How can an antibody grip a surface that offers mostly small, nonpolar side chains and bare backbone, with a few charged groups among them? That is the problem at this site on a thioesterase domain-containing protein, where the N-terminal tail runs into short helices flanked by loops. A binder has to cover the greasy parts without stranding polar groups away from water.

Target sequence: MTVTAEAIYALAPYVRTLGVRFDRIAPDRVVARLAHSAALSTTGGGLHGGAVMGLADATAAVCAALNGSPGVAPATADSTTHFLRPVTDSAIATAVPMRVSARQVVVTVEVRDASGELCAHVVQTVRLLPPGT

Starting antibody Fv: VH: QVQLVQSGAEVKKPGSSVKVSCKASGYTFTDYFMSWVRQAPGQGLEYLGYIVPFFNMPNYNEKFKGRVTITADKSTSTAYMELSSLRSEDTAVYYCARGLPVFEDFDDQDVWGQGTMVTVSS VL: DVVMTQSPLSLPVTLGQPASISCRSSQSLLDTFGETYLNWFQQRPGQSPRRLIYKVSNRASGVPDRFSGSGSGTDFTLKISRVEAEDVGVYYCMQDLETPYTFGQGTKLEIK

Predicted starting complex, target first:
Amino acid sequence: MTVTAEAIYALAPYVRTLGVRFDRIAPDRVVARLAHSAALSTTGGGLHGGAVMGLADATAAVCAALNGSPGVAPATADSTTHFLRPVTDSAIATAVPMRVSARQVVVTVEVRDASGELCAHVVQTVRLLPPGT
Amino acid sequence: QVQLVQSGAEVKKPGSSVKVSCKASGYTFTDYFMSWVRQAPGQGLEYLGYIVPFFNMPNYNEKFKGRVTITADKSTSTAYMELSSLRSEDTAVYYCARGLPVFEDFDDQDVWGQGTMVTVSS
Amino acid sequence: DVVMTQSPLSLPVTLGQPASISCRSSQSLLDTFGETYLNWFQQRPGQSPRRLIYKVSNRASGVPDRFSGSGSGTDFTLKISRVEAEDVGVYYCMQDLETPYTFGQGTKLEIK
Repeated sequence: MTVTAEAIYALAPYVRTLGVRFDRIAPDRVVARLAHSAALSTTGGGLHGGAVMGLADATAAVCAALNGSPGVAPATADSTTHFLRPVTDSAIATAVPMRVSARQVVVTVEVRDASGELCAHVVQTVRLLPPGT
Repeated sequence: QVQLVQSGAEVKKPGSSVKVSCKASGYTFTDYFMSWVRQAPGQGLEYLGYIVPFFNMPNYNEKFKGRVTITADKSTSTAYMELSSLRSEDTAVYYCARGLPVFEDFDDQDVWGQGTMVTVSS
Repeated sequence: DVVMTQSPLSLPVTLGQPASISCRSSQSLLDTFGETYLNWFQQRPGQSPRRLIYKVSNRASGVPDRFSGSGSGTDFTLKISRVEAEDVGVYYCMQDLETPYTFGQGTKLEIK
């Protein structure tokens, strides 16, 4: 089953505010996009590193949540981003689960530009918290 | 048949609380947002908030300054809206409404409860 | 909060004639993807509200094609090409881009 983007935006309004659009929301792979804009630019004109990290975080959190029991809440424990190239157009994040357990998921995220060049690589550990109270 | 049935009318004193129930049937309760909207007599619609029962996560209109609590009970397919520290201005019909689906390719039919009149008077 | 302003607030219409209701938002309802989050609701006398239009111009299921929506940015219009007796009620625009979601004041449509 594929979760709607509206469900994601309801849980994390920052994701909509940042401008992250989801192309695929499935447990084996989550794909999301973030377009470059003046508001998201860094000094050199590329997409700000914080925006790249925000895209990767949202994509990884969704991927992790889909690999847990229904109703779990994802909580980022660790994130490591290696910035390899600037993004000057659209950023496309692909998150896949690396290791799934009952209480956490380790997710890898590749951020590519519109030409397919790898621009950032992310490894993120996401805890799966029990459904709310 | 998709249906939302709300609890009956209530009369409350200022300063008390009210909890309105909304029982869902004819669909999978956790697959859809549930919204709460109110309407004072002769007035327009005012949004209170929603809950995403699949994630057990509510969102509230901050106008109510923490007076509103929205919950869901998956075992009974029932959503609840509780409004505390009631004032005469809270006199209104309170509606639940099925919102957007949580999953792609699900029916997005707009479904509303019948409304619950809450009267706040001394 | 995004303020939604409707005009007119009262709209008497002759059966079979067109009707038009305007809605203005205090800020753009356009998101970063080019989607615009403007809805129209109808509330018939004594009934619960019903969604007519979502994302500016899309009719909800079961809504007659005499209802149409248009607009962009901050200015929106609901049109009824030919008013029927069942169209009596109050019409609300509503934005669902920014929380809290907000409604216009309502436009009461009456048959004169």

All structures and binding effects here come from computation, and only experiments could confirm them. Numbering runs sequentially along each chain and follows no antibody scheme. Numbered residues marked VH or VL belong to the antibody, and the rest to the target. Each mutant is made from the incumbent, the best design so far, and compared with it.

## VH P101V

What's VH P101V likely to do to binding?

Result: Likely diminish it, so the starting design remains the incumbent. VH Pro101, in CDR-H3, hydrogen-bonds through its backbone to the target's Thr4, while the valine mutant cannot be placed reliably on the target. Proline's ring restricts the backbone, and losing that restraint may loosen the loop.

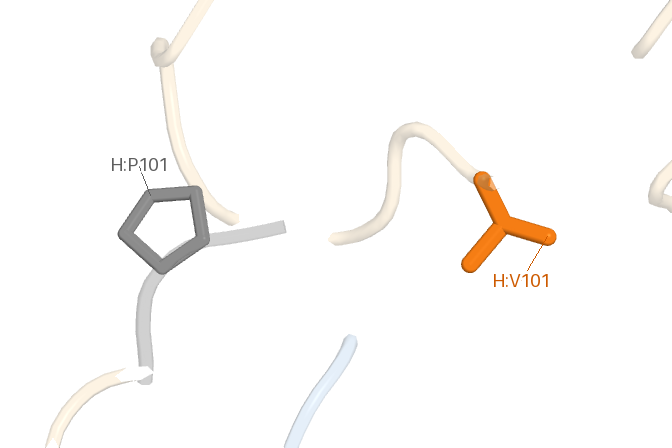
VH P101V laid onto the earlier design's pose, with the old side chain gray and the new one orange; target residues, blue in these close-ups, are too distant to appear here. The close-ups each come from a single predicted structure, whose polar contacts are dashed; a bond that most other predictions lack is treated as absent in the text.

## VH D107P

Quick check on VH D107P: predicted gain, loss, or wash?

Result: Gain, and the mutant becomes the incumbent. Neither aspartate nor proline keeps in touch with the target from this CDR-H3 position, but contacts shift elsewhere. VH Phe33 now reaches Leu11, VH Phe55 reaches Ala65, and VL Phe33 meets Arg16. Meanwhile VH Pro101 gives up its hydrogen bond to Thr4, and VH Glu104 stops packing against Thr2. The proline may act indirectly, shaping the loop so that aromatic rings nearby sit better.

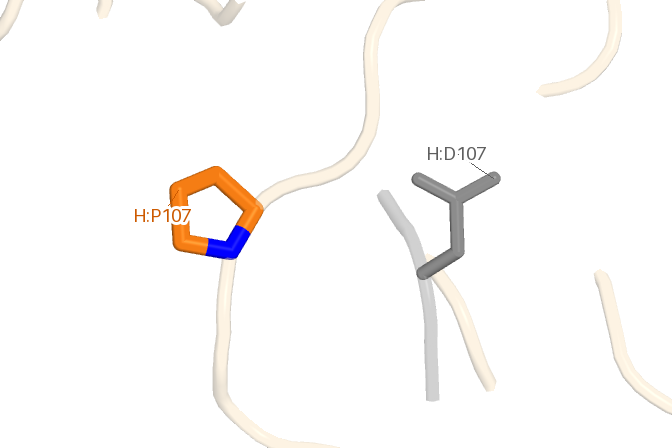
VH D107P, with the old binder laid onto the new pose and no target residue near enough to draw.

## VH Y50V

Does VH Y50V improve predicted binding to the target?

Result: No, it is a large regression. VH Tyr50, in CDR-H2, hydrogen-bonds to the backbone of Ala10, and with valine the modelled complex becomes uncertain. Valine has neither the reach nor the hydroxyl for that bond, which probably explains the loss.

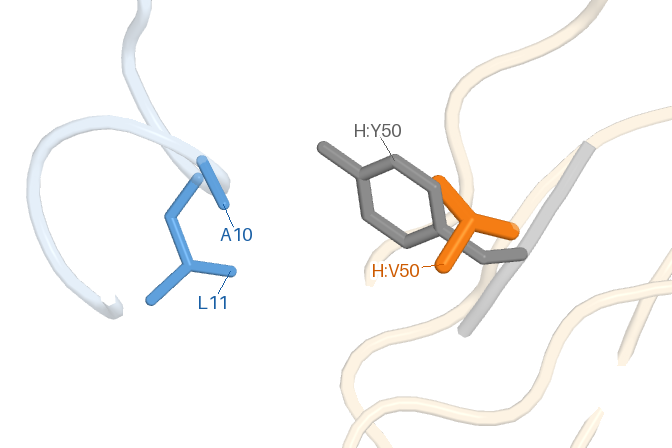
VH Y50V laid onto the earlier pose, beside target Ala10 and Leu11.

## VL D31L

What's VL D31L likely to do to binding?

Result: Likely diminish it sharply. VL Asp31, in CDR-L1, lies against the target's Arg16, and the leucine mutant finds no dependable binding position. Leucine branches like aspartate but is nonpolar, which suggests that the arginine needs a negative neighbour here.

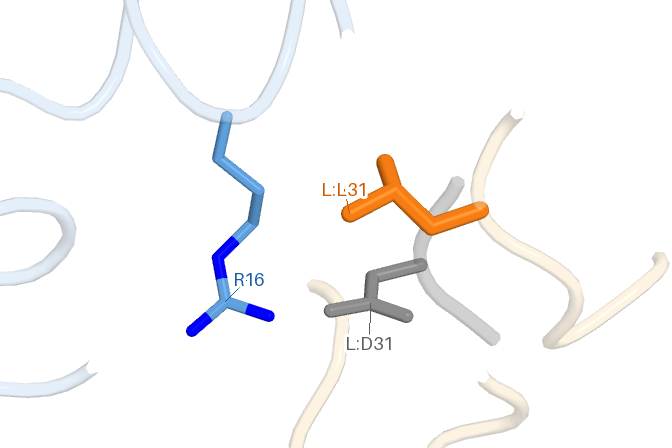
VL D31L beside target Arg16.

## VL T32N

Is VL T32N a predicted gain, loss, or wash?

Result: Loss. VL Thr32, next along CDR-L1, hydrogen-bonds to the backbone of Arg16. Asparagine can also form hydrogen bonds, but its polar atoms sit farther out and may miss the required geometry. The mutant's placement is too uncertain to confirm this.

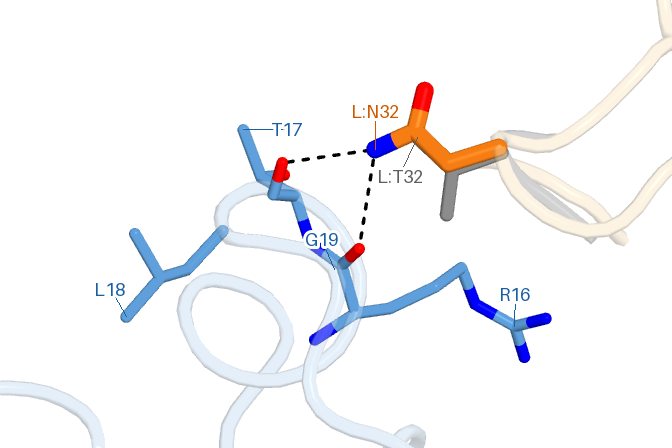
VL T32N with target Arg16, Thr17, Leu18 and Gly19.

## VL Y101L

Is VL Y101L expected to improve binding?

Result: No, it is a severe regression. VL Tyr101, in CDR-L3, only grazes Ala10, yet the leucine mutant yields no trustworthy complex. So light a contact does not explain the drop. The ring may instead support neighbouring loops where VH and VL meet.

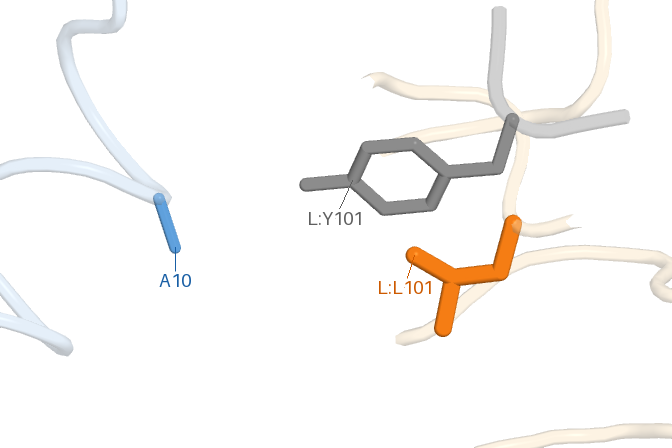
VL Y101L near target Ala10.

## VH F54Y

What's VH F54Y likely to do to binding?

Result: Likely enhance it, and the change joins VH D107P in the incumbent. Either ring at this CDR-H2 position rests on Pro70, while the main chain hydrogen-bonds to that of Gly71. The unchanged contacts leave the gain unexplained, though the hydroxyl might suit a ring edge exposed to water.

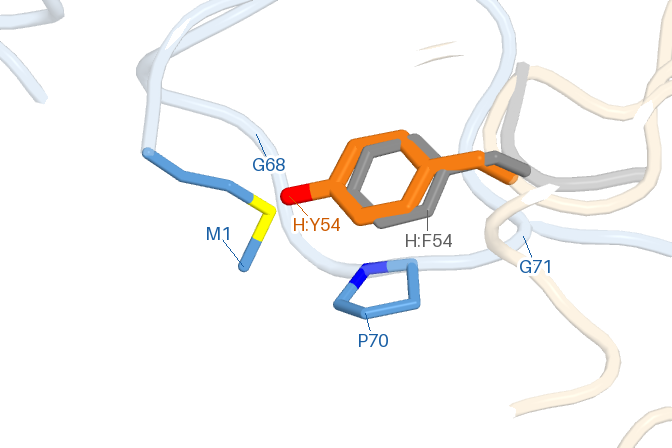
VH F54Y with target Met1, Gly68, Pro70 and Gly71.

## VH Y54I

Quick check on VH Y54I: predicted gain, loss, or wash?

Result: A large loss. VH Tyr54 engages Pro70 and Gly71, whereas the isoleucine mutant has no well-defined fit. Flat aromatic faces stack well on proline. Isoleucine lacks such a face, and its branch beside the backbone may also disturb the bond to Gly71.

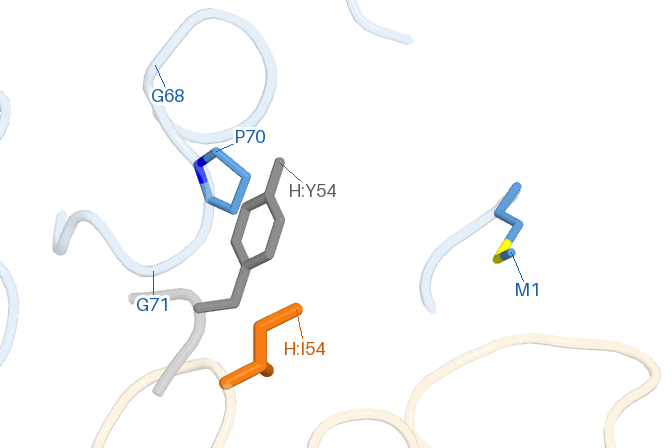
VH Y54I with target Met1, Gly68, Pro70 and Gly71.

## VL Y37N

Does VL Y37N represent an improvement in modelled binding?

Result: No, a regression. VL Tyr37, in CDR-L1, packs against and hydrogen-bonds to both Glu6 and Arg16. Asparagine, apparently too short, makes no lasting contact with the target. Across the interface, VH Phe33 and VH Val52 lose Leu11, and VH Phe55 loses Ala65. Backbone hydrogen bonds appear from VH Pro101 to Thr4 and from VL Phe33 to Arg21, but do not seem to compensate.

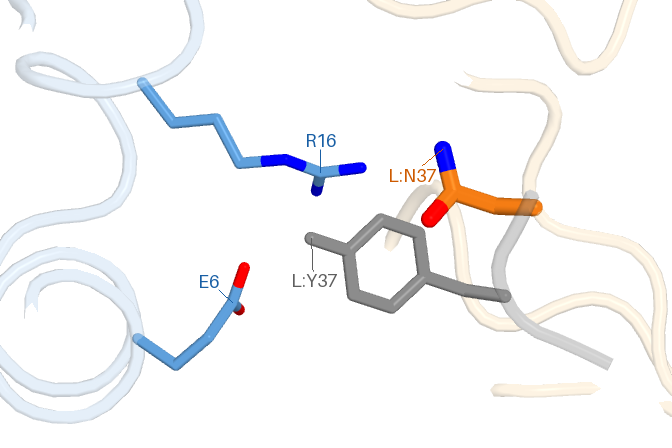
VL Y37N beside target Glu6 and Arg16.

## VH F103D

What's VH F103D likely to do to binding?

Result: Likely diminish it greatly. VH Phe103, in CDR-H3, covers Met1, Thr2 and Val3 of the target's tail, and no reliable complex emerges with aspartate. A small, charged side chain is presumably a poor cover for this largely nonpolar stretch, since it is costly to remove from water.

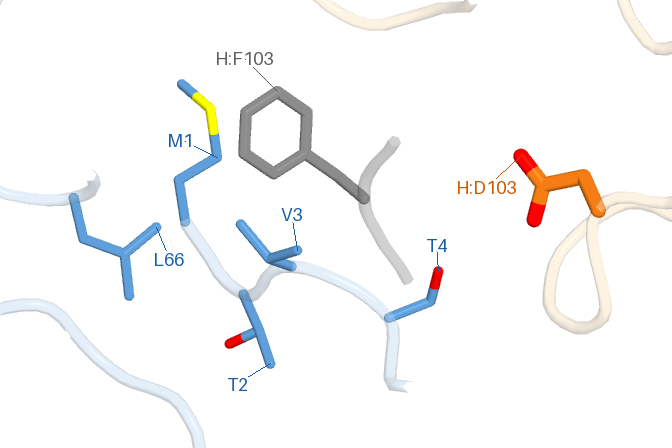
VH F103D laid onto the earlier pose, with target Met1, Thr2, Val3, Thr4 and Leu66.

## VH Y54H

Gain, loss, or wash: what is predicted for VH Y54H?

Result: Loss. Histidine preserves the tyrosine's packing on Pro70 and its backbone bond to Gly71, and VL Thr32 even picks up Thr17, so the contacts do not account for the decline. A smaller, more polar ring may stack less well than tyrosine while still serving better than isoleucine.

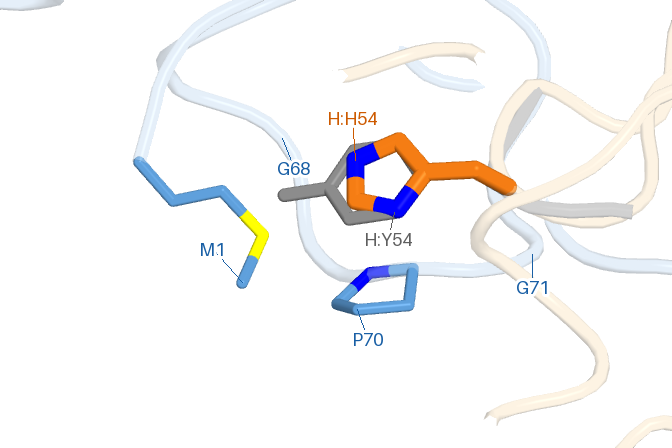
VH Y54H with target Met1, Gly68, Pro70 and Gly71.

## VL K55Q

Does VL K55Q improve predicted binding?

Result: No, a regression. VL Lys55, in CDR-L2, forms a salt bridge with Glu6, while neutral glutamine holds no stable contact. VH Phe33 and VH Val52 also come away from Leu11, and VH Tyr50 loses its bond to Ala10. The charge pair may therefore help seat the helix against both chains.

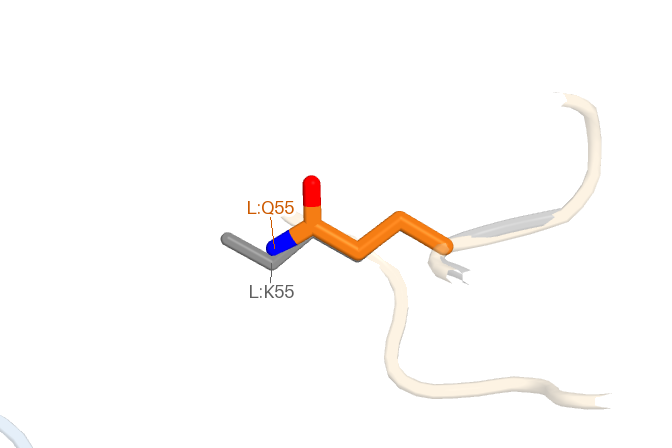
VL K55Q, with the old binder laid onto the new pose and no target residue within drawing range.

## VH Y54V

What's VH Y54V likely to do to binding?

Result: Likely diminish it severely. The hold of VH Tyr54 on Pro70 and Gly71 gives way to an uncertain arrangement. Valine, like isoleucine, branches early and has no ring, which strengthens the inference that this target loop prefers an aromatic partner.

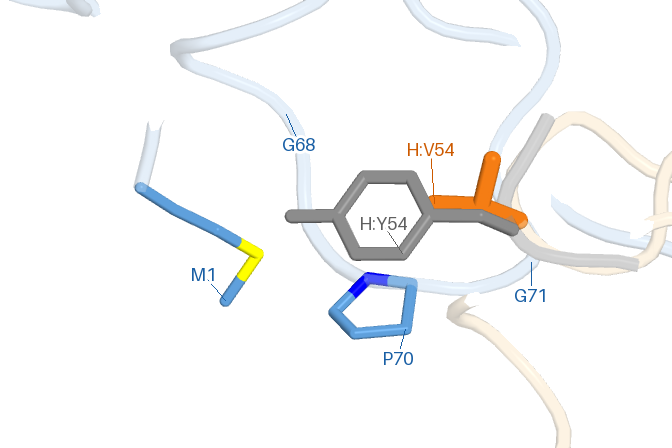
VH Y54V laid onto the earlier pose, with target Met1, Gly68, Pro70 and Gly71.

## VH P58K

Quick check on VH P58K: predicted gain, loss, or wash?

Result: Gain, so the incumbent now carries VH F54Y/P58K/D107P. Neither proline nor lysine makes a persistent target contact from this CDR-H2 position, so direct contacts offer no explanation. Replacing proline restores a backbone NH and may let the segment relax, and lysine is comfortable facing water.

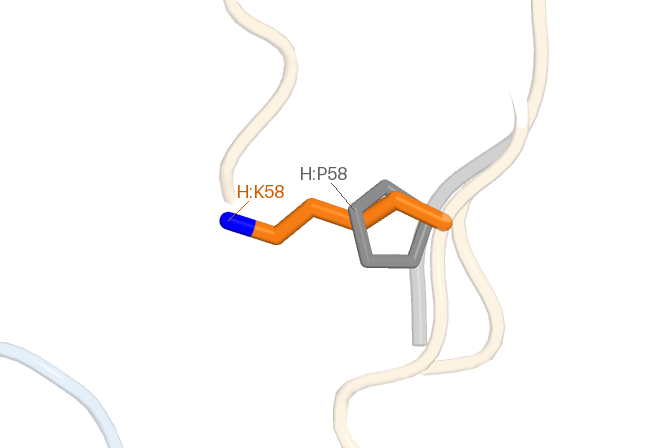
VH P58K, with no target residue close enough to show.

## VL Y37Q

Is VL Y37Q expected to improve binding to the target?

Result: No, a regression. In the incumbent, VL Tyr37 hydrogen-bonds to Glu6 and lies against both Glu6 and Arg16, whereas glutamine merely brushes Arg16. VL Leu97 also loses Arg16 and VH Met57 loses Pro74, although VL Thr32 gains Thr17. With both asparagine and glutamine falling short, polarity alone seems unable to replace tyrosine's reach and broad ring.

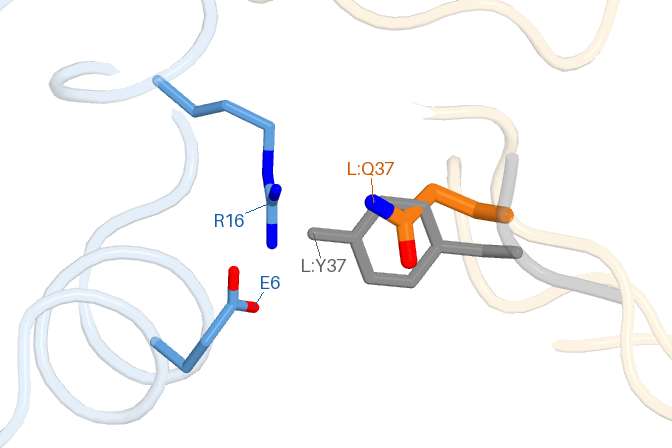
VL Y37Q beside target Glu6 and Arg16.

## VH V102I

What's VH V102I likely to do to binding?

Result: Likely nothing, and the incumbent keeps valine. Both residues pair their CDR-H3 backbone with that of Thr4, while the side-chain contact moves from Val3 to Ala7. The hydrogen bond survives, and one small nonpolar contact seems to be worth about as much as the other.

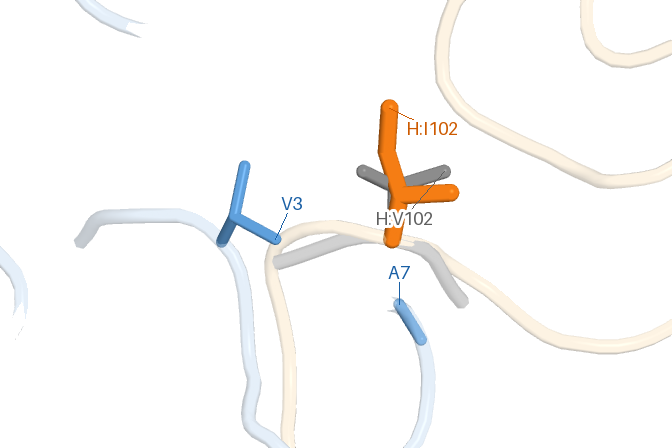
VH V102I with target Val3 and Ala7.

## VH Y54I with VH Lys58 in place

On the incumbent that includes VH P58K, is VH Y54I a predicted gain, loss, or wash?

Result: Again a large loss. VH Tyr54 still meets Pro70 and Gly71 in the incumbent, and isoleucine again leaves the binding position in doubt. The apparent need for a ring persists despite the nearby lysine.

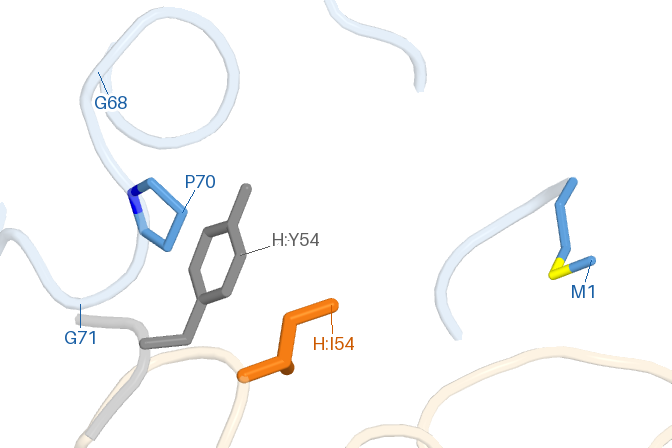
VH Y54I beside target Met1, Gly68, Pro70 and Gly71.

## Which design comes out on top?

The best design is VH F54Y/P58K/D107P with VL unchanged. It is predicted to bind far better than the start, and its interface is modelled with confidence.

Final sequence: VH: QVQLVQSGAEVKKPGSSVKVSCKASGYTFTDYFMSWVRQAPGQGLEYLGYIVPYFNMKNYNEKFKGRVTITADKSTSTAYMELSSLRSEDTAVYYCARGLPVFEDFPDQDVWGQGTMVTVSS VL: DVVMTQSPLSLPVTLGQPASISCRSSQSLLDTFGETYLNWFQQRPGQSPRRLIYKVSNRASGVPDRFSGSGSGTDFTLKISRVEAEDVGVYYCMQDLETPYTFGQGTKLEIK

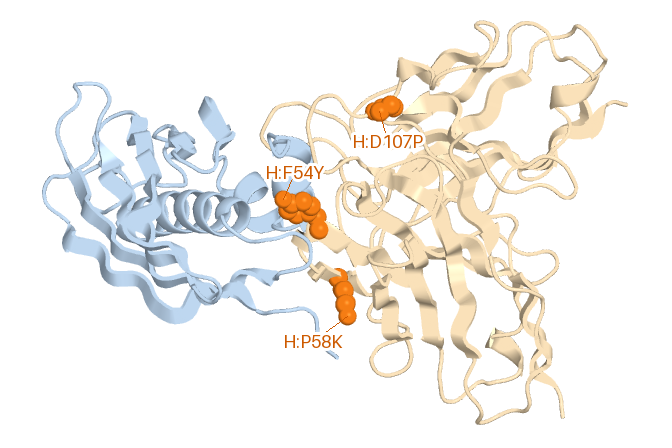
The whole final complex, with the target pale blue, the binder pale orange and the side chains that differ from the start as orange spheres.

## What does this target want from a binder?

Along the target's tail, the predictions favor backbone pairing under a nonpolar cover. VH Val102 and VH Glu104 bond to the main chain of Thr4 and Thr2, and VH Phe103 lies across Met1 to Val3. Isoleucine can replace VH Val102, but aspartate in place of VH Phe103 is strongly disfavored.

At Ala7, Ala10 and Leu11, the favored design offers a hydrophobic patch made of VH Phe33, VH Val52, VH Phe55 and VH Met57, although no mutant tests these directly. Beside them, VH Tyr50 supplies a hydroxyl with the reach to find the backbone of Ala10.

Around Glu6 and Arg16, the predictions favor opposite charges and well-placed hydrogen bonds. VL Lys55 pairs with Glu6, VL Asp31 pairs with Arg16, VL Thr32 bonds to the arginine's backbone, and VL Tyr37 spans both residues. At Pro70 they favor an aromatic ring at VH position 54, with tyrosine the best of those tried.

Positions with little or no contact also count, with proline preferred at VH 101 and VH 107, lysine at VH 58 and tyrosine at VL 101. The changes to avoid, by these predictions, are neutralizing the partners of Glu6 and Arg16 and trading interface aromatics for aliphatic, amide or acidic side chains.